Scientist: The target is the HTH-type transcriptional repressor AseR from Bacillota: MTLNSVESKVRFLESLADKTRLRIVEALREREKTVSQLVQELGASQSNISGHLRLLKISGIIKSRQEGKYVYYSLSSSVIAEFLTKLEDLLIAMKREALESA

The starting nanobody, numbered sequentially along its chain, is: QVQLVESGGGLVQPGGSLRLSCVDSRSSSSANAYNWYRQAPGKERELVAALILGRFTYYADSVKGRFTISRDNAKNTVYLQMRDLKPEDTAVYYCNLGENDNPDRDPWGQGTQVTVSS

In silico complex, binder last:
């Protein structure tokens, strides 16, 4: 139904509308990582990173697997990485068009 | 060290209401994620509701519209308000303060039994 489709889009966009969450998702494009690795790369507290990971996971953007005592996070699908690339392309194109019309 | 205490469970008739509470008796700081799970006999523990980053809520489809998660920061307490309870809601309910690298290290409460039957 269209109402469910709109609500799904809103939740997805809200899940990505944060500097830390976008940095997490970008870091996971490279390879899967643990919370400790993300904390080290992003320079944020573990509790803050864990909360963002929880939101991204429950929204279906990332997934996890346990190996031994560690949990590894990764993008849930290559489609997420493709979306981020398309978003980057769009932002560049929009900026180019704005400059050309000035 | 985190110690979680769930309360508010009990026996209730179908259609009834209960409010579960989860108090962190050993910490004054808030977590970035609060979760309620439930486990019925012979089943895996399932996520029922979550409050993430102080404002994002999640509900399992089976409880959406009937359950509400909330937090009282002054009391360091997370609530699960359950309405229109059904026999399939019968389970032990657990609260949890988040997810980390090792789920076995996430703080868990002792659980509170909810039984819905006539």
């Amino acid at each position: 139904m269209t109402l469910n489709s709109v609500e799904s889009k809103v939740r997805f966009l809200e899940s990505l509308a944060d500097k830390t969450r976008l940095r997490i998702v970008e870091a996971l494009r490279e390879r899967e990582k643990t919370v400790s690795q993300l904390v080290q790369e992003l320079g944020a507290s573990q509790s803050n990173i864990s909360g963002h990971l929880r939101l991204l996971k429950i929204s279906g953007i990332i997934k996890s697997r346990q190996e031994g005592k560690y949990v590894y996070y990764s993008l849930s699908s290559s489609v997420i990485a493709e979306f981020l690339t398309k978003l980057e392309d769009l932002l560049i194109a929009m900026k180019r068009e704005a400059l050309e019309s000035a | 060290q985190v110690q979680l205490v769930e309360s508010g469970g009990g026996l209730v008739q179908p259609g009834g209401s209960l409010r579960l509470s989860c108090v962190d008796s050993r910490s004054s700081s808030s977590a970035n994620a609060y979760n309620w799970y439930r486990q019925a006999p012979g089943k895996e523990r399932e996520l029922v509701a979550a409050l993430i980053l102080g404002r994002f809520t999640y509900y399992a489809d089976s409880v959406k519209g009937r359950f509400t998660i909330s937090r009282d920061n002054a009391k360091n307490t997370v609530y699960l308000q359950m309405r229109d309870l059904k026999p399939e809601d019968t389970a032990v309910y657990y609260c949890n303060l988040g997810e980390n690298d090792n789920p076995d290290r996430d703080p868990w409460g002792q659980g509170t039994q909810v039984t819905v039957s006539s």

Colleague: All structures and outcomes here are computed predictions, with nothing measured in a lab.

Scientist: What does serine in place of the binder's Ala33, in CDR1, do?

Colleague: Predicted binding stays about the same. Alanine rests against the target's Arg54, whereas serine hydrogen-bonds to it. Contacts also appear with target Ser47, Gly51 and Gln66, but bring no clear advantage, so the starting design remains the parent sequence.

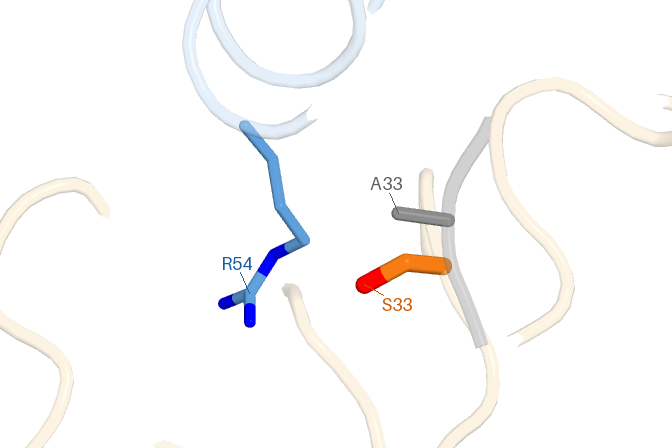
Serine (orange) in place of binder Ala33 (gray), with target Arg54 (blue). Only one of the repeated predictions is pictured each time, with dashes for its possible hydrogen bonds; the discussion ignores those that don't recur across predictions.

Scientist: How about aspartate in place of Asn32, methionine in place of Tyr58 and phenylalanine in place of Asn100, one in each CDR?

Colleague: That mutant is expected to be a weaker binder and is set aside. In the parent sequence, Asn32 hydrogen-bonds to the backbone of target Ser47, Tyr58 lies against target Ile58, and Asn100 grazes the surface. The mutant cannot be placed reliably, so the cause is unclear.

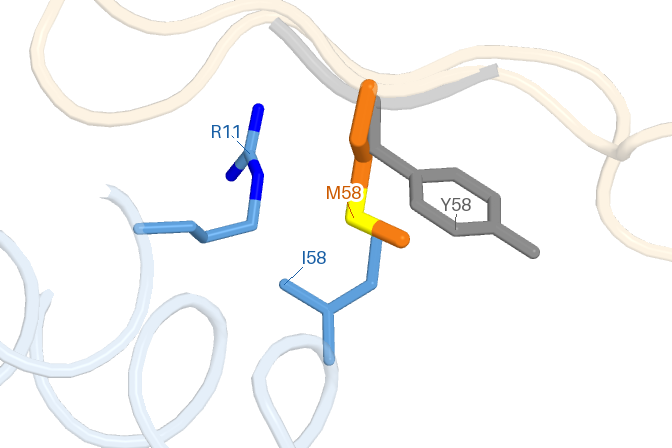
Methionine in place of Tyr58, overlaid on the parent pose, with target Arg11 and Ile58.

Scientist: And histidine in place of Asn32, alone?

Colleague: The modelled interface improves, and this becomes the parent sequence. Histidine trades the bond to target Ser47 for packing against Ser50 and Gly51, perhaps because glycine leaves room for a flat ring on that helix. The pose also shifts: binder Tyr37 hydrogen-bonds to target Arg54, binder Phe56 meets target His52, and binder Ile52 exchanges target Ile58 for Gly51.

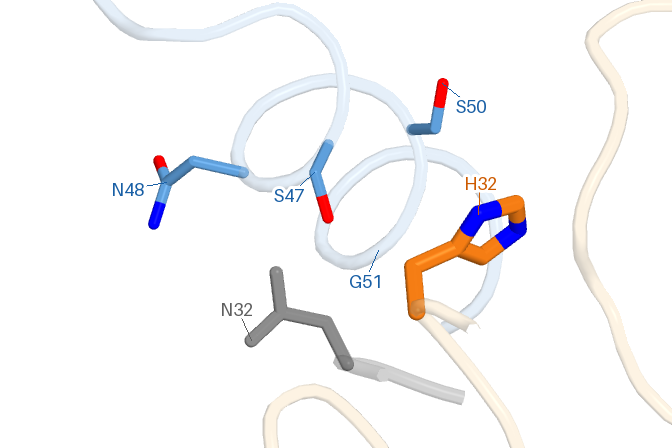
Histidine in place of Asn32, with target Ser47, Asn48, Ser50 and Gly51.

Scientist: What about arginine in place of Tyr58 in CDR2, with isoleucine in place of Glu99 in CDR3?

Colleague: This mutant is predicted to bind more tightly, and both changes are kept. Arginine retains tyrosine's contact with target Ile58, adds a salt bridge to Glu14 and a hydrogen bond to Ser15, and lies against Arg11 despite their like charges. Glu99 has no stable contact, and isoleucine only brushes target Arg54. The contacts just gained by binder Tyr37, Ile52 and Phe56 disappear, while the latter two pick up target Ile58 and Glu14, respectively. Arginine's reach seems suited to this partly polar patch, but the two changes cannot be separated.

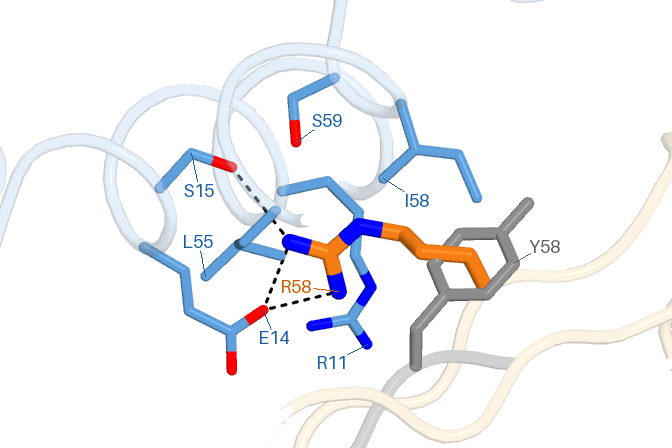
Arginine in place of Tyr58, with target Arg11, Glu14, Ser15 and Ile58.

Scientist: What happens with phenylalanine in place of Leu53 in CDR2, plus threonine in place of Asn100 and glutamine in place of Asn102 in CDR3?

Colleague: Together they are expected to enhance affinity, and all enter the parent sequence. Phenylalanine covers target Gly51 and His52 as leucine does, and glutamine keeps the contact with target Val71. Threonine gives up a backbone hydrogen bond to target Arg54 and just skims Ser50. Elsewhere, binder Ser30 bonds to target Ser47 and binder Arg58 reaches target Leu55 and Ser59. An aromatic ring may fit the glycine surface better, though no single change can take the credit.

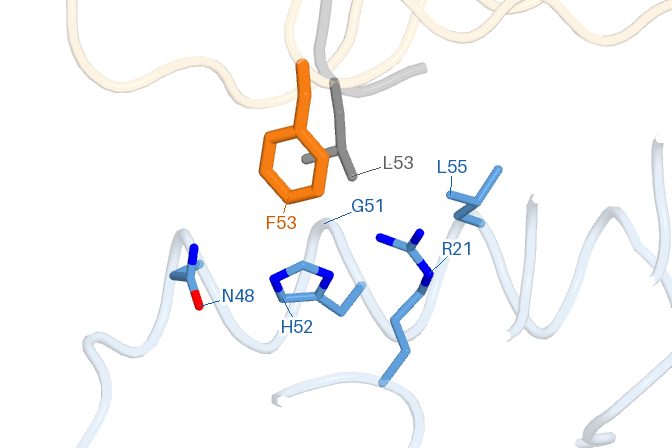
Phenylalanine in place of Leu53, with target Asn48, Gly51, His52 and Leu55.

Scientist: And isoleucine in place of Ser30, in CDR1?

Colleague: The modelled interface deteriorates sharply, so serine stays. Its hydrogen bond to target Ser47 uses its backbone, which isoleucine also has, yet the mutant finds no dependable pose. The contacts don't explain this; a bulky, branched side chain might disturb the loop's shape.

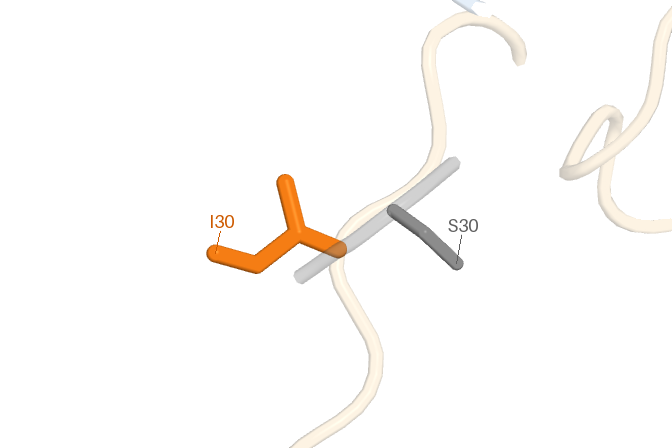
Isoleucine in place of Ser30, overlaid on the parent pose.

Scientist: Suppose we have asparagine in place of Phe53 and glutamine in place of Thr100?

Colleague: The nanobody is predicted to bind far more weakly, and neither change is kept. Its placement is too uncertain to describe new contacts. A small polar amide may be a poor substitute for the ring over target Gly51 and His52, but glutamine could also matter, although Thr100 makes little contact.

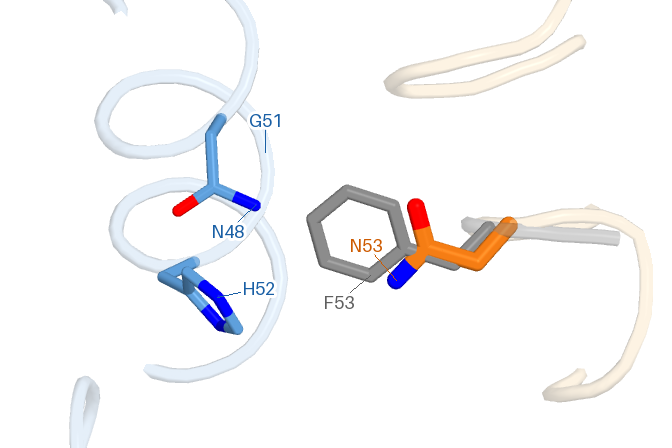
Asparagine in place of Phe53, overlaid on the parent pose, with target Asn48, Gly51 and His52.

Scientist: What of glutamine in place of Phe56 in CDR2, with tyrosine in place of Thr100?

Colleague: A much weaker binder is expected, with no trustworthy pose, so the parent sequence stands. Phe56 sits against target Glu14 and Leu55, and glutamine would plausibly cover the leucine less well. Tyrosine's bulk in CDR3 is another possible cause.

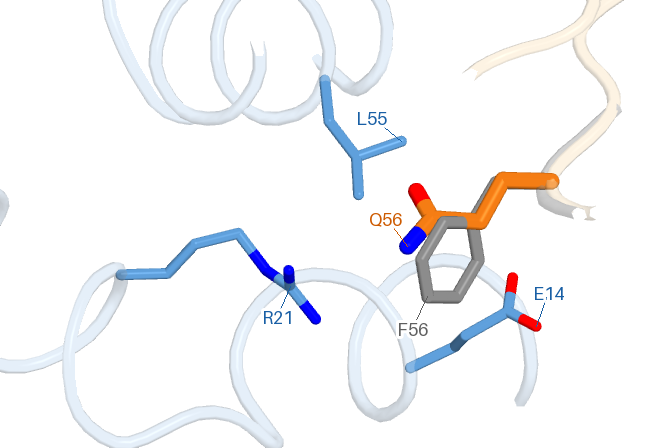
Glutamine in place of Phe56, overlaid on the parent pose, with target Glu14, Arg21 and Leu55.

Scientist: How do tyrosine in place of His32 and valine in place of Thr100 fare?

Colleague: They are expected to reduce affinity greatly and are dropped. His32 fits against target Ser50, Gly51 and Arg54, where tyrosine may be too long, while valine removes threonine's hydroxyl near Ser50. Without a reliable structure for the mutant complex, either explanation is conjecture.

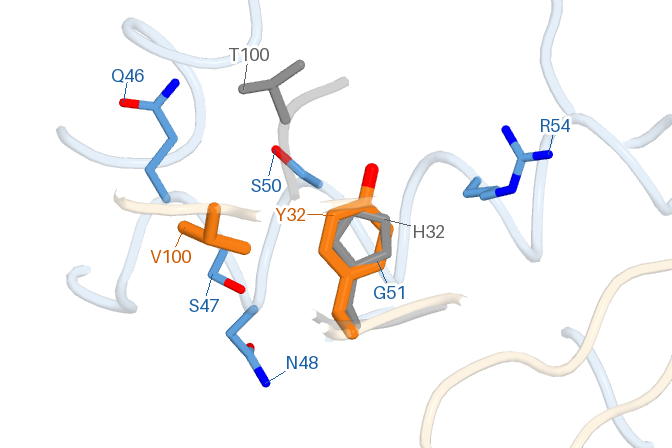
Tyrosine in place of His32 and valine in place of Thr100, overlaid on the parent pose, with target Ser47, Ser50, Gly51 and Arg54.

Scientist: Take glutamate in place of Asn35, asparagine in place of Arg58 and isoleucine in place of Asp101. What follows?

Colleague: Predicted binding is far weaker, the pose is unresolved, and the parent sequence is retained. These changes reach polar contacts in all three CDRs: Asn35 bonds to target Arg54, Arg58 to target Glu14, Ser15 and Ser59, and Asp101 to target Ser50 and Tyr73. Disturbing several at once probably outweighs any attraction between the new glutamate and Arg54.

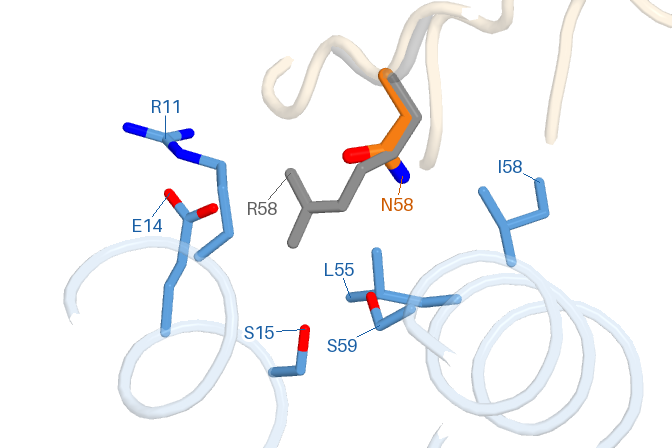
Asparagine in place of Arg58, overlaid on the parent pose, with target Glu14, Ser15, Ile58 and Ser59.

Scientist: And in CDR3, histidine in place of Gln102 with arginine in place of Pro103?

Colleague: Here the modelled interface deteriorates badly, and neither is carried forward. Gln102 leans on target Val71 and Pro103 lightly touches target Arg54, but the mutant has no settled placement. Losing proline could loosen the loop, arginine could be repelled by Arg54, or histidine could fit poorly.

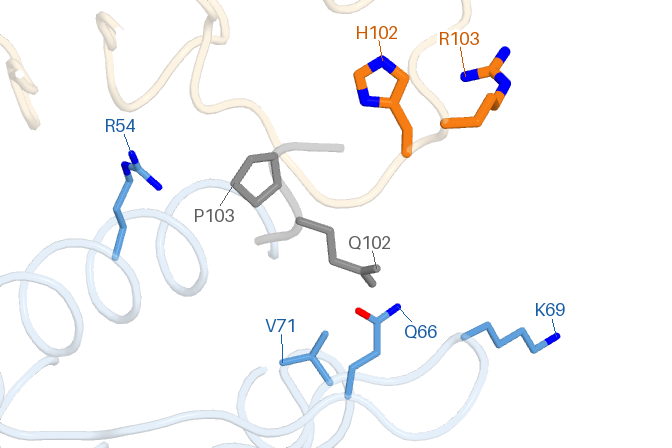
Histidine in place of Gln102 and arginine in place of Pro103, overlaid on the parent pose, with target Arg54, Gln66, Lys69 and Val71.

Scientist: What does tyrosine in place of Asp101 do by itself?

Colleague: It is expected to reduce affinity severely, so aspartate stays. Asp101 nestles against target Val35, Ser50 and Tyr73, with backbone hydrogen bonds to the last two and a further bond to Tyr73. The mutant cannot be positioned with confidence, which suggests that a large ring cannot reproduce this compact polar fit.

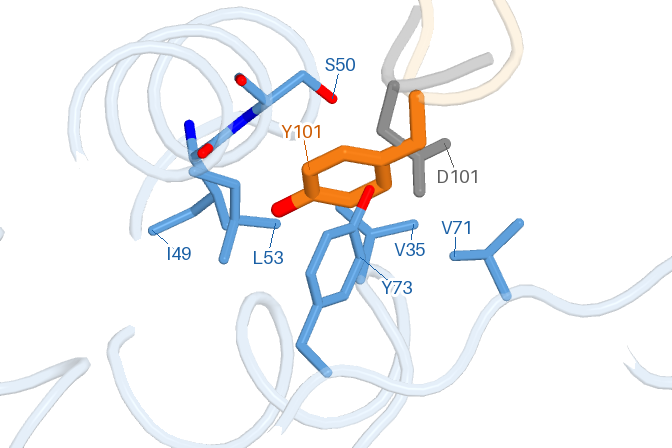
Tyrosine in place of Asp101, overlaid on the parent pose, with target Val35, Ser50, Val71 and Tyr73.

Scientist: How about serine in place of Ala33, together with leucine in place of Arg105 in CDR3?

Colleague: This mutant is expected to be a stronger binder and becomes the parent sequence. Serine, like alanine here, only grazes target Arg54. Leucine loses arginine's hydrogen bond to the backbone of target Lys69 and makes no lasting contact, while binder Arg58 gains a bond to the backbone of target Arg11. These contacts hardly explain the gain. Serine alone makes little difference in the starting design, but that different background prevents crediting leucine.

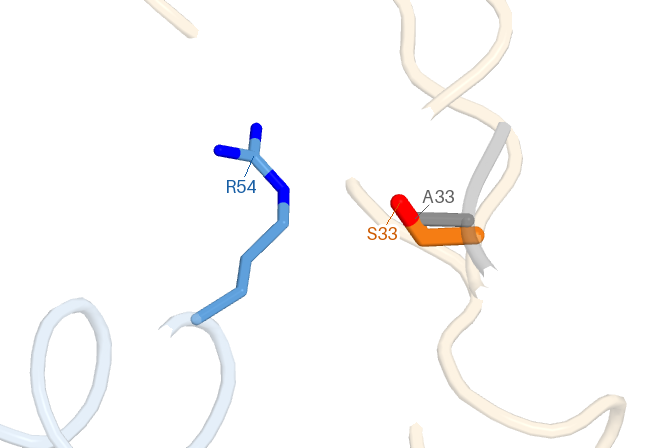
Serine in place of Ala33, with target Arg54.

Scientist: What about alanine in place of Ile52, arginine in place of Phe56 and leucine in place of Thr100?

Colleague: The mutant is predicted to bind much more weakly and is discarded. In CDR2, Ile52 contacts target Arg54 and Phe56 contacts target Glu14, and both press on target Leu55. Shrinking one and charging the other probably strips hydrophobic cover from that leucine, though no credible pose shows it and the CDR3 change may contribute.

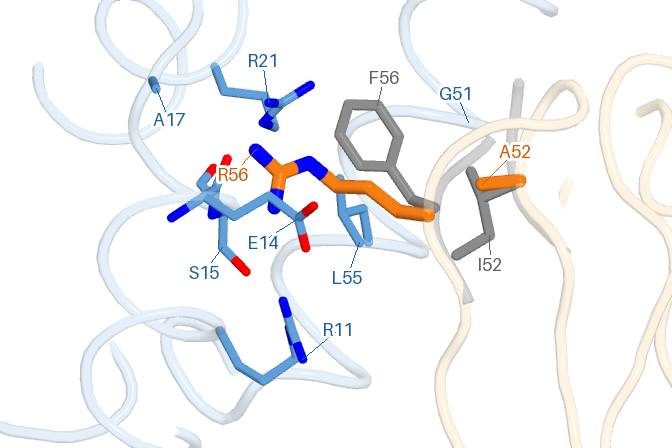
Arginine in place of Phe56 and alanine in place of Ile52, overlaid on the parent pose, with target Glu14, Arg21, Gly51 and Leu55.

Scientist: And valine in place of Ser33, with tyrosine in place of Phe56?

Colleague: The modelled interface deteriorates greatly, so the parent sequence holds. Valine skims target Gly51 and Arg54, and tyrosine keeps target Leu55 but loses Glu14. Binder His32 moves from target Ser50, Gly51 and Arg54 to Ser47 and Asn48. That displacement may be the cost, and either change could cause it.

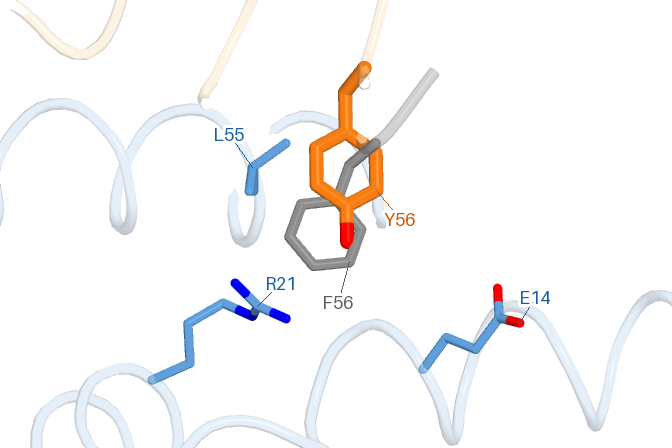
Tyrosine in place of Phe56, with target Glu14, Arg21 and Leu55.

Scientist: What comes of lysine in place of Arg58 and valine in place of Ile99?

Colleague: Expected affinity is essentially unchanged, and the parent sequence stays. Of arginine's contacts, lysine keeps only target Ile58, while valine, like isoleucine, scarcely meets the target. Binder His32 and Ser33 gain hydrogen bonds to target Ser47 and Arg54, respectively, as binder Tyr37 and Leu47 lose contacts. Arginine's polar network therefore seems dispensable in this combination.

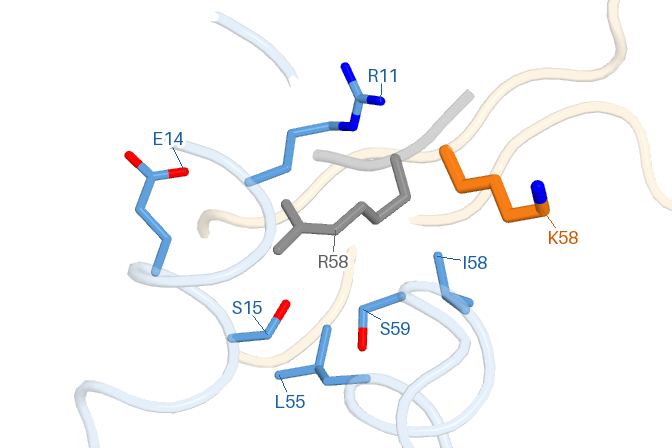
Lysine in place of Arg58, with target Arg11, Glu14, Ser15 and Ile58.

Scientist: Which design comes out best overall?

Colleague: The one carrying His32, Ser33, Phe53, Arg58, Ile99, Thr100, Gln102 and Leu105. Its interface is confidently modelled, and it is predicted to bind far more tightly than the start. Its sequence is: QVQLVESGGGLVQPGGSLRLSCVDSRSSSSAHSYNWYRQAPGKERELVAALIFGRFTRYADSVKGRFTISRDNAKNTVYLQMRDLKPEDTAVYYCNLGITDQPDLDPWGQGTQVTVSS

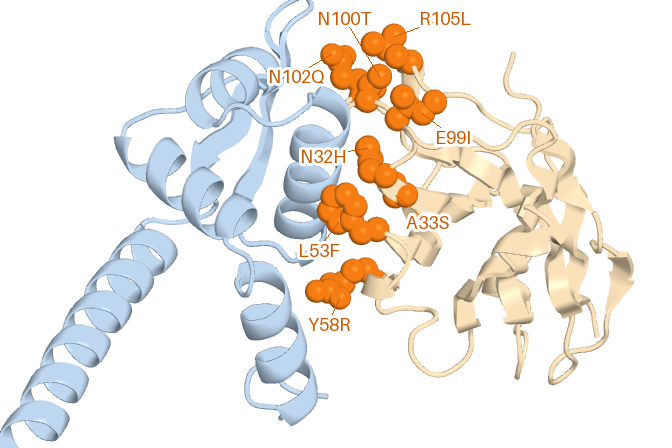
The final complex, with the target pale blue, the binder pale orange and side chains that differ from the start as orange spheres.

Scientist: So what does this target want from a binder?

Colleague: The predictions favor close coverage of the target's helical surface from Ser50 to Ile58. On the binder, that means histidine at 32 and phenylalanine at 53 over target Gly51, hydrophobic Ile52 and Phe56 against target Leu55, and framework Leu47 against target Ile58. Binder Asn35 and Tyr37 supply hydrogen bonds to target Arg54.

Around that core, they favor a long, positive side chain at binder position 58, a small serine at 30, compact Asp101 against target Ser50 and Tyr73, and Gln102 beside target Val71.

The clearest things to avoid are isoleucine at binder position 30 and tyrosine at 101, each very costly alone in the predictions. Mutants that make 53 or 56 more polar, shrink 52, or replace His32, Thr100 or Pro103 also fare poorly, but those changes always come with others, so their individual costs remain uncertain.